The target was A-type ATP synthase subunit E from Methanosarcina barkeri.

Target sequence: MGLEIVVKDIQEGASAEVSRIKAEGDAKASEIINEAKEVQKKTLGDSLAKAEEDLQNLHQQVISSANLEVKRITLNKRKDLLDKVYVQTVEKIKSMPASKKEELLKNILSKYEASGARVYSSKDSEDIVKKLTSLSYAGNLDAIGGIVLENEDGTVRLDFTYDSILKNVYERSLKQISDLLYG

Starting minibinder: SGEKRRKRLKFQRELRKYIIGLVRAHVAEIVKIEDPEEKERAKNETMKMAIKATEDAAIKFLKENGMEDDEEEKAKVALGIFLLLFEVELLLLL

Modelled complex:
């Protein structure tokens, strides 16, 4: 009875100590696993938030690129329409009746002939200009119509071509014409 | 449509008559000016007036006839104005 009781007490104390050490080890292992799970959960959440932000930024970039392309197409169409208006104006001036072209030439020459020594015109106006003035005919121009007058030494040049008149009108009225078209 | 064309052509005839009449009245006074710099300023003011008057008339016409979104009719109105202003510049030159 004495020795068996003492041995049993020692074995029970050792078993209790082993159980305590195992429980402490299991608690530490659980703490390490739970801490790793919390880090993993946070890392996944951060990665998803980053991906969501990246998708939003990409979406905004695609929208911005589409808006810029629409603006580019719109501006090109506006330029094409303005160019068409100008070309159509040139065609209308070219189709002016011969009697009106002659009348305009007469009016220009009657007012400015004394300022010149030489005259230039388009090829198709050469015969009419020679008939209407005694100024020296100095050559042809690549012009819609009208004339250029030049003084004796060539230092003063008066440009009455429809090309120059039309360009001046276009430049002065461009804002108003553009506002009417695109306003 | 044919109705839009008829309204535009009527507008263009009436505008031309008004603008040319106005410009001719100013030219009659401009030819009396002896100072070359004053004469040139008067011509420039007359052209500015014609540009403004044609713009105001065209905006009113397009608005009153529901053509503000009709690109083809706006282009035809703009063409008519540009031709009219070319004619004005010729009158001021002569």
């Amino acid at each position: 009875m004495g020795l068996e009781i003492v041995v049993k007490d020692i074995q029970e104390g050792a078993s209790a100590e082993v159980s305590r050490i195992k429980a402490e080890g299991d608690a530490k292992a659980s703490e390490i696993i739970n801490e790793a799970k919390e880090v993993q959960k946070k890392t996944l959440g951060d990665s998803l938030a980053k991906a969501e932000e990246d998708l939003q930024n990409l979406h905004q970039q695609v929208i911005s690129s589409a808006n810029l392309e629409v603006k580019r197409i719109t501006l090109n169409k506006r330029k094409d329409l303005l160019d068409k208006v100008y070309v159509q104006t040139v065609e209308k001036i070219k189709s002016m009746p011969a009697s009106k072209k002659e009348e305009l030439l007469k009016n220009i020459l009657s007012k400015y002939e004394a300022s010149g020594a030489r005259v230039y015109s388009s090829k198709d106006s050469e015969d009419i200009v020679k008939k209407l003035t005694s100024l020296s005919y100095a050559g042809n121009l690549d012009a819609i119509g009208g004339i250029v007058l030049e003084n004796e030494d060539g230092t003063v040049r008066l440009d009455f071509t429809y090309d120059s008149i039309l360009k001046n009108v276009y430049e002065r009225s461009l804002k108003q014409i553009s506002d009417l078209l695109y306003g | 449509s044919g109705e839009k064309r008829r309204k535009r052509l009527k507008f263009q005839r009436e505008l031309r008559k008004y603008i040319i009449g106005l410009v001719r009245a100013h030219v009659a006074e401009i030819v009396k000016i002896e100072d070359p710099e004053e004469k040139e300023r008067a011509k420039n003011e007359t052209m500015k007036m014609a540009i403004k008057a044609t713009e105001d008339a065209a905006i009113k016409f397009l608005k009153e006839n529901g053509m503000e979104d009709d690109e083809e009719e706006k282009a035809k109105v703009a063409l008519g104005i540009f031709l009219l202003l070319f004619e004005v510049e010729l009158l001021l030159l002569l």

None of these binders was made or tested; all structures and binding effects are computed predictions.

## Design 1

The predicted binding verdict on R16H, L79V and E89K in the binder was a large improvement. His16 removed a positive charge near target Lys100, plausibly easing repulsion, and Val79 touched target Val85 instead of Thr89. Lys89 kept the packing on target Ile165 and Val169, but lost a hydrogen bond to Asn168 and approached the like-charged Arg172. No swap could be credited alone, and all three entered the parent, the best design so far.

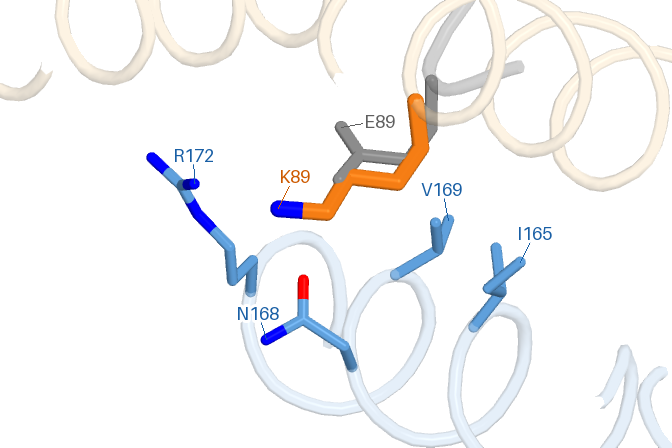
E89K beside target Ile165, Asn168, Val169 and Arg172, with the old side chain gray, the new one orange and target residues blue. These views use one predicted model apiece and draw its polar contacts as dashes; the discussion ignores those that don't recur across predictions.

## Design 2

With K48Y, I81Y, F82W and F86W, predicted binding suffered greatly. In the parent, Ile81, Phe82 and Phe86 lay against a largely hydrophobic target surface including Ile93, Val169 and Ile177. Larger rings may have overfilled it, but the variant could not be placed reliably.

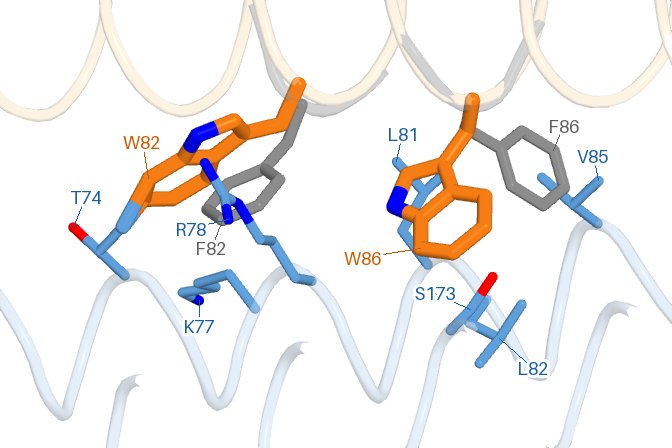
F82W and F86W, with the old binder laid onto the new pose, near target Lys77, Leu81 and Val85.

## Design 3

Modelled binding deteriorated after H26K, K74A, L93F and L94V. Ala74 lost the lysine's hydrogen bond to the backbone of target Leu181 and most of its packing there, which may have outweighed Phe93's added contacts with target Ile108 and Ile165. Binder position 26 made no lasting contact, and Val94 kept the backbone hydrogen bond to target Lys111.

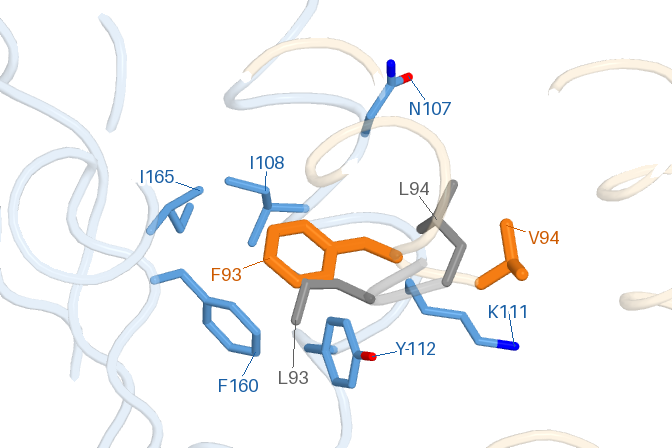
L93F and L94V near target Ile108, Lys111, Tyr112 and Phe160.

## Design 4

Taking on M47R, A75L, A78F and V79L brought a large predicted loss of binding. The parent's small Ala75 and Ala78 faced target Val85 and Leu181, while its Met47 touched target Arg172. Crowding and charge repulsion were both plausible, but no dependable pose emerged to distinguish them.

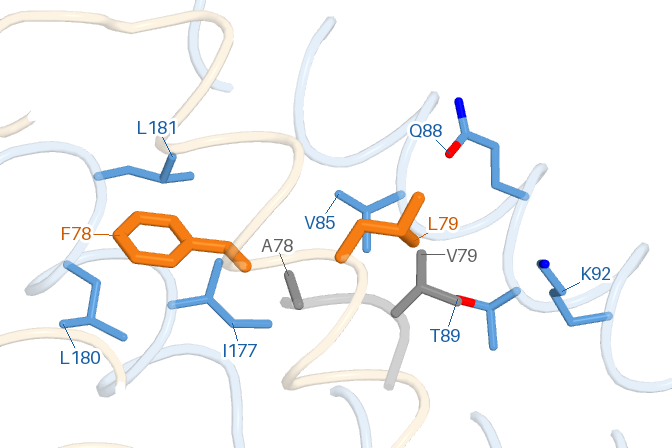
V79L and A78F near target Val85, Gln88, Thr89 and Leu181.

## Design 5

With E55A, the design ranked slightly above the parent in predicted binding. Alanine still rested against target Gln176 but put no negative charge beside Asp179, probably relieving repulsion. This design became the parent.

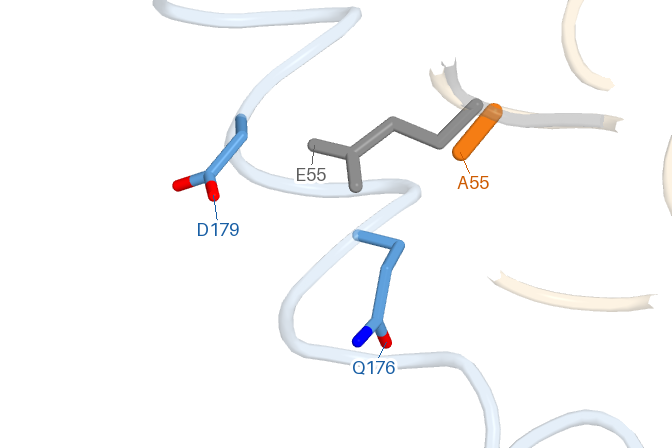
E55A beside target Gln176 and Asp179.

## Design 6

The computed verdict on I51T was steady binding. The smaller, polar threonine lost contact with target Arg172 but still reached Ser173 and Gln176, which apparently sufficed. The parent kept isoleucine.

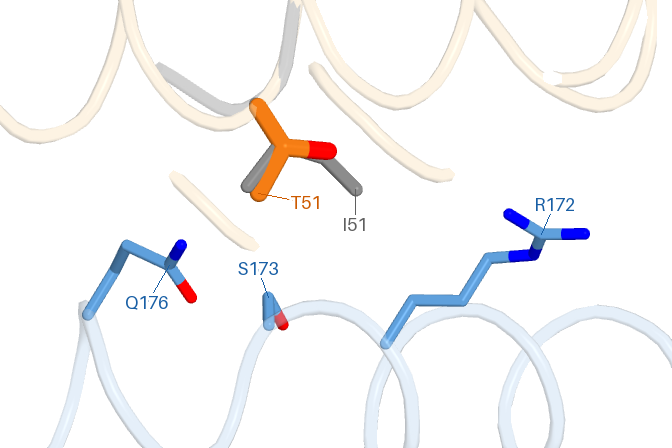
I51T beside target Arg172, Ser173 and Gln176.

## Design 7

As for G2S, A75I and L94V, predicted binding was essentially unaffected. Ile75 and Val94 firmed up glancing contacts with target Leu81 and Lys111, respectively, while binder position 2 stayed out of the interface. Other contacts came and went, and the swaps were not kept.

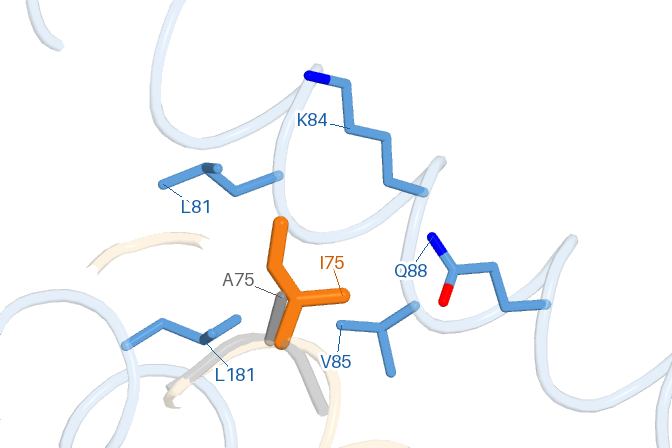
A75I near target Leu81, Val85 and Leu181.

## Design 8

Modelled binding remained comparable after L93M. Methionine retained the backbone hydrogen bond to target Tyr112 and the packing on Phe160, and also reached Ile165. That extra contact brought no clear benefit, so the parent stood.

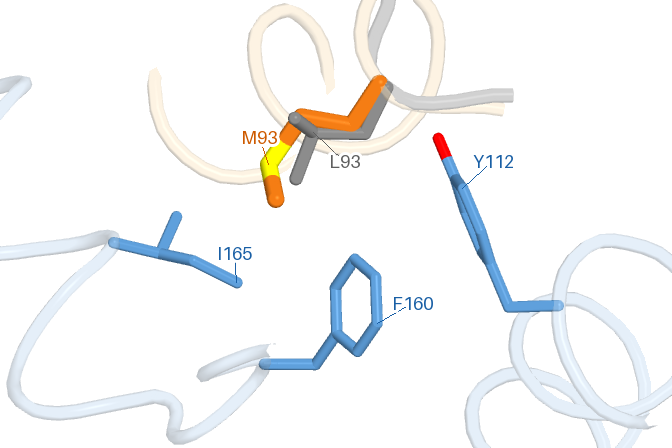
L93M beside target Tyr112, Phe160 and Ile165.

## Design 9

Giving the binder K74F, F82M, L83Y and F86I resulted in weaker predicted binding. Phe74 lay against target Leu181 without the hydrogen bond, and Ile86 no longer touched target Tyr162. Met82 kept much of the old packing, while Tyr83 extended to target Met96 and Lys100. The cost could not be assigned to one swap.

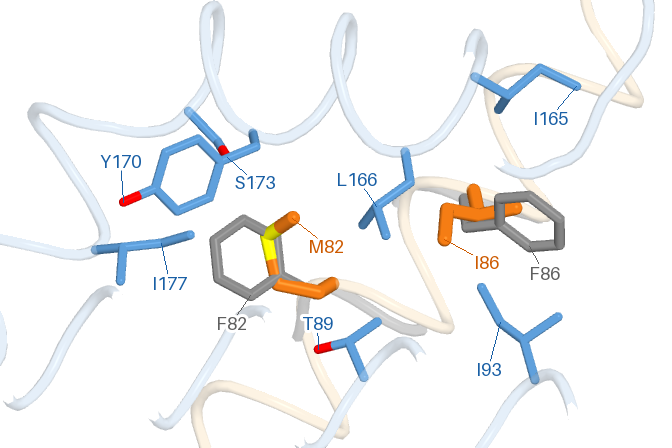
F82M and F86I among target Thr89, Ile93, Leu166 and Tyr170.

## Design 10

With K74T, the design ranked alongside the parent in predicted binding and did not replace it. Threonine gave up the hydrogen bond to the backbone of target Leu181 but still packed against that residue, suggesting that the bond was dispensable.

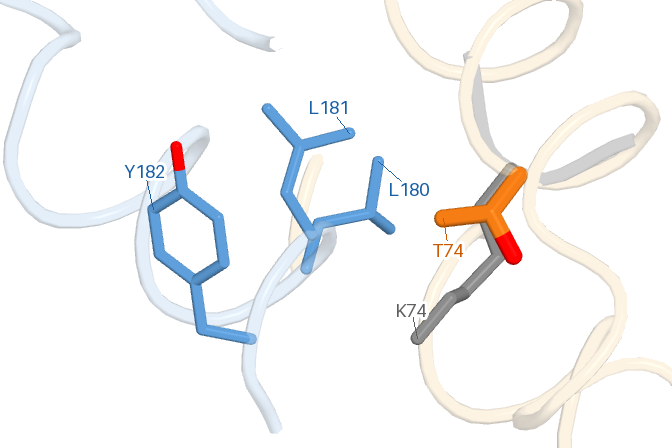
K74T beside target Leu180, Leu181 and Tyr182.

## Design 11

For K74L, the predicted verdict was worse binding. Leucine also lacked the hydrogen bond, but only grazed target Leu180 and Leu181. Comparison with threonine suggested that the lost packing mattered more: a hydrophobic side chain helps little unless it fits.

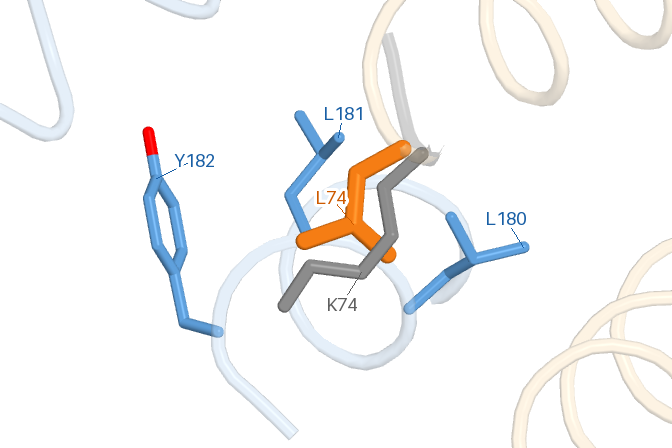
K74L beside target Leu180, Leu181 and Tyr182.

## Design 12

Under I51W, I59L and E87D, computed binding suffered. Leu59 preserved the contact with target Leu180, and Asp87 the salt bridge to target Lys100. Trp51 gained a hydrogen bond to target Ser173, but target Arg172 lost its packing with binder positions 47 and 51 and its hydrogen bonds to binder Asn44. The bulky ring may have disturbed this cluster.

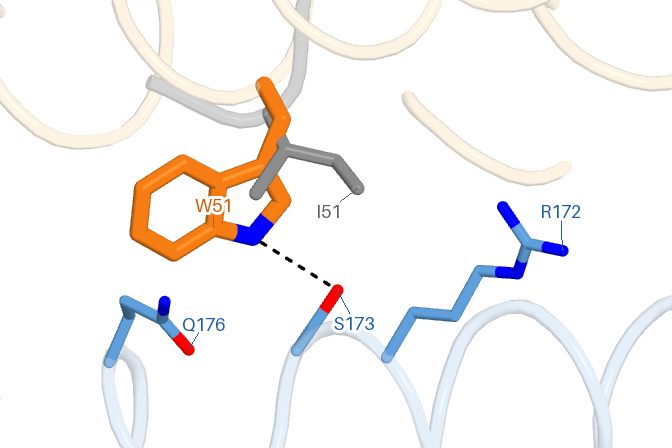
I51W beside target Arg172, Ser173 and Gln176.

## Design 13

Predicted binding after V77L remained about the same. Both side chains merely brushed target Leu180, so the extra carbon seemed to add little. The parent kept valine.

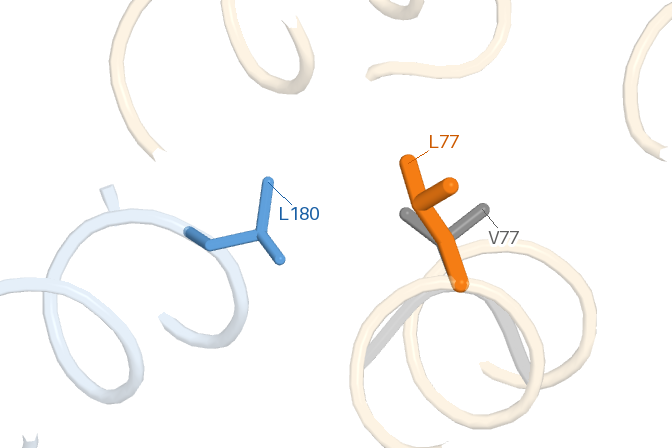
V77L near target Leu180.

## Design 14

Introducing L83A produced no appreciable change in modelled binding. Alanine kept contact with target Lys92 but lost Thr89 and Ile93, implying that the leucine contributed less than its packing suggested. The parent was retained.

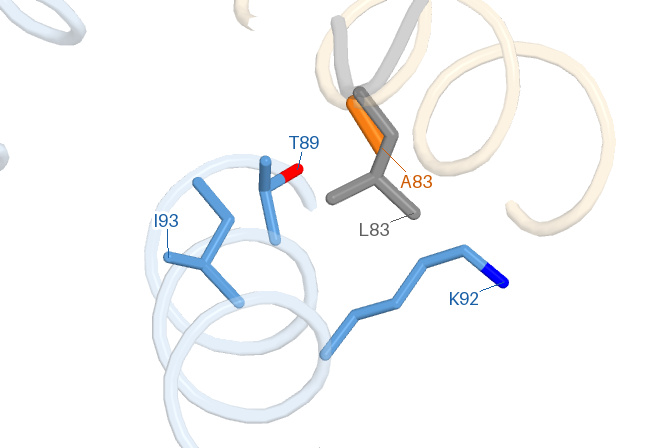
L83A beside target Thr89, Lys92 and Ile93.

## Design 15

With K48D, F82L, L90I and L93F, the design ranked slightly above the parent in predicted binding. Asp48 formed a salt bridge with target Arg172, which the like-charged lysine had hardly touched. Leu82 traded target Val85 for Leu166 and Val169. Ile90 lost target Ile108, while Phe93 packed against target Ile108, Tyr112, Phe160 and Ile165 but lacked the backbone hydrogen bond to Tyr112. No swap was isolated, and all four entered the parent.

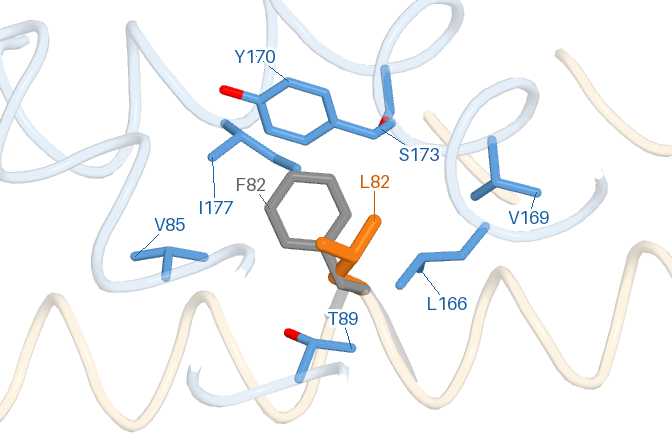
F82L among target Thr89, Leu166, Val169, Tyr170 and Ile177.

## Design 16

The computed verdict on I51E, V77L, L82Y and K89T was weaker binding. Glu51 formed a salt bridge with target Arg172, but binder Asn44 lost its hydrogen bonds to that arginine. Tyr82 lost target Leu166, Thr89 lost target Val169, and Leu77 made no stable contact. A polar hydroxyl in the hydrophobic surroundings of binder position 82 was one possible cost.

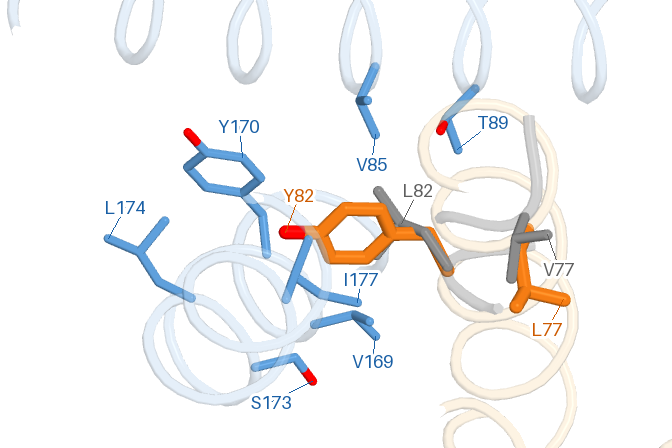
L82Y and V77L, with target Val85, Thr89, Val169, Tyr170 and Ile177.

## What the predictions favored

Design 15 was the best overall, with far better predicted binding than the start and a confidently modelled interface. It carried R16H, K48D, E55A, L79V, F82L, E89K, L90I and L93F.

Final sequence: SGEKRRKRLKFQRELHKYIIGLVRAHVAEIVKIEDPEEKERAKNETMDMAIKATADAAIKFLKENGMEDDEEEKAKVAVGILLLLFEVKILLFL

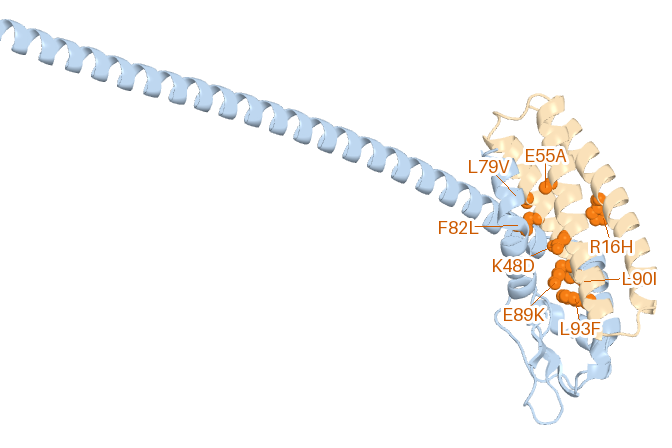
The whole final complex, with the target pale blue, the binder pale orange and side chains that differ from the start as orange spheres.

The predictions favored a hydrophobic face on the binder's third helix: small Ala78 and Val79 against target Val85, Leu82 against target Leu166, Val169 and Ile177, and Phe86 against target Ile93 and Tyr162. An aliphatic residue at binder position 90 and a sizable hydrophobic one at 93 extended that face. Position 74 did best with lysine or threonine touching target Leu181.

On the binder's second helix, the preferred design surrounded target Arg172 with hydrogen-bonding Asn44, acidic Asp48 and nonpolar Met47 and Ile51, and kept binder position 55 neutral. The predictions argued against glutamate at 55, leucine at 74, and combinations that disrupted the contacts around target Arg172. They most strongly disfavored sets of swaps that enlarged several side chains along the binder's third helix at once.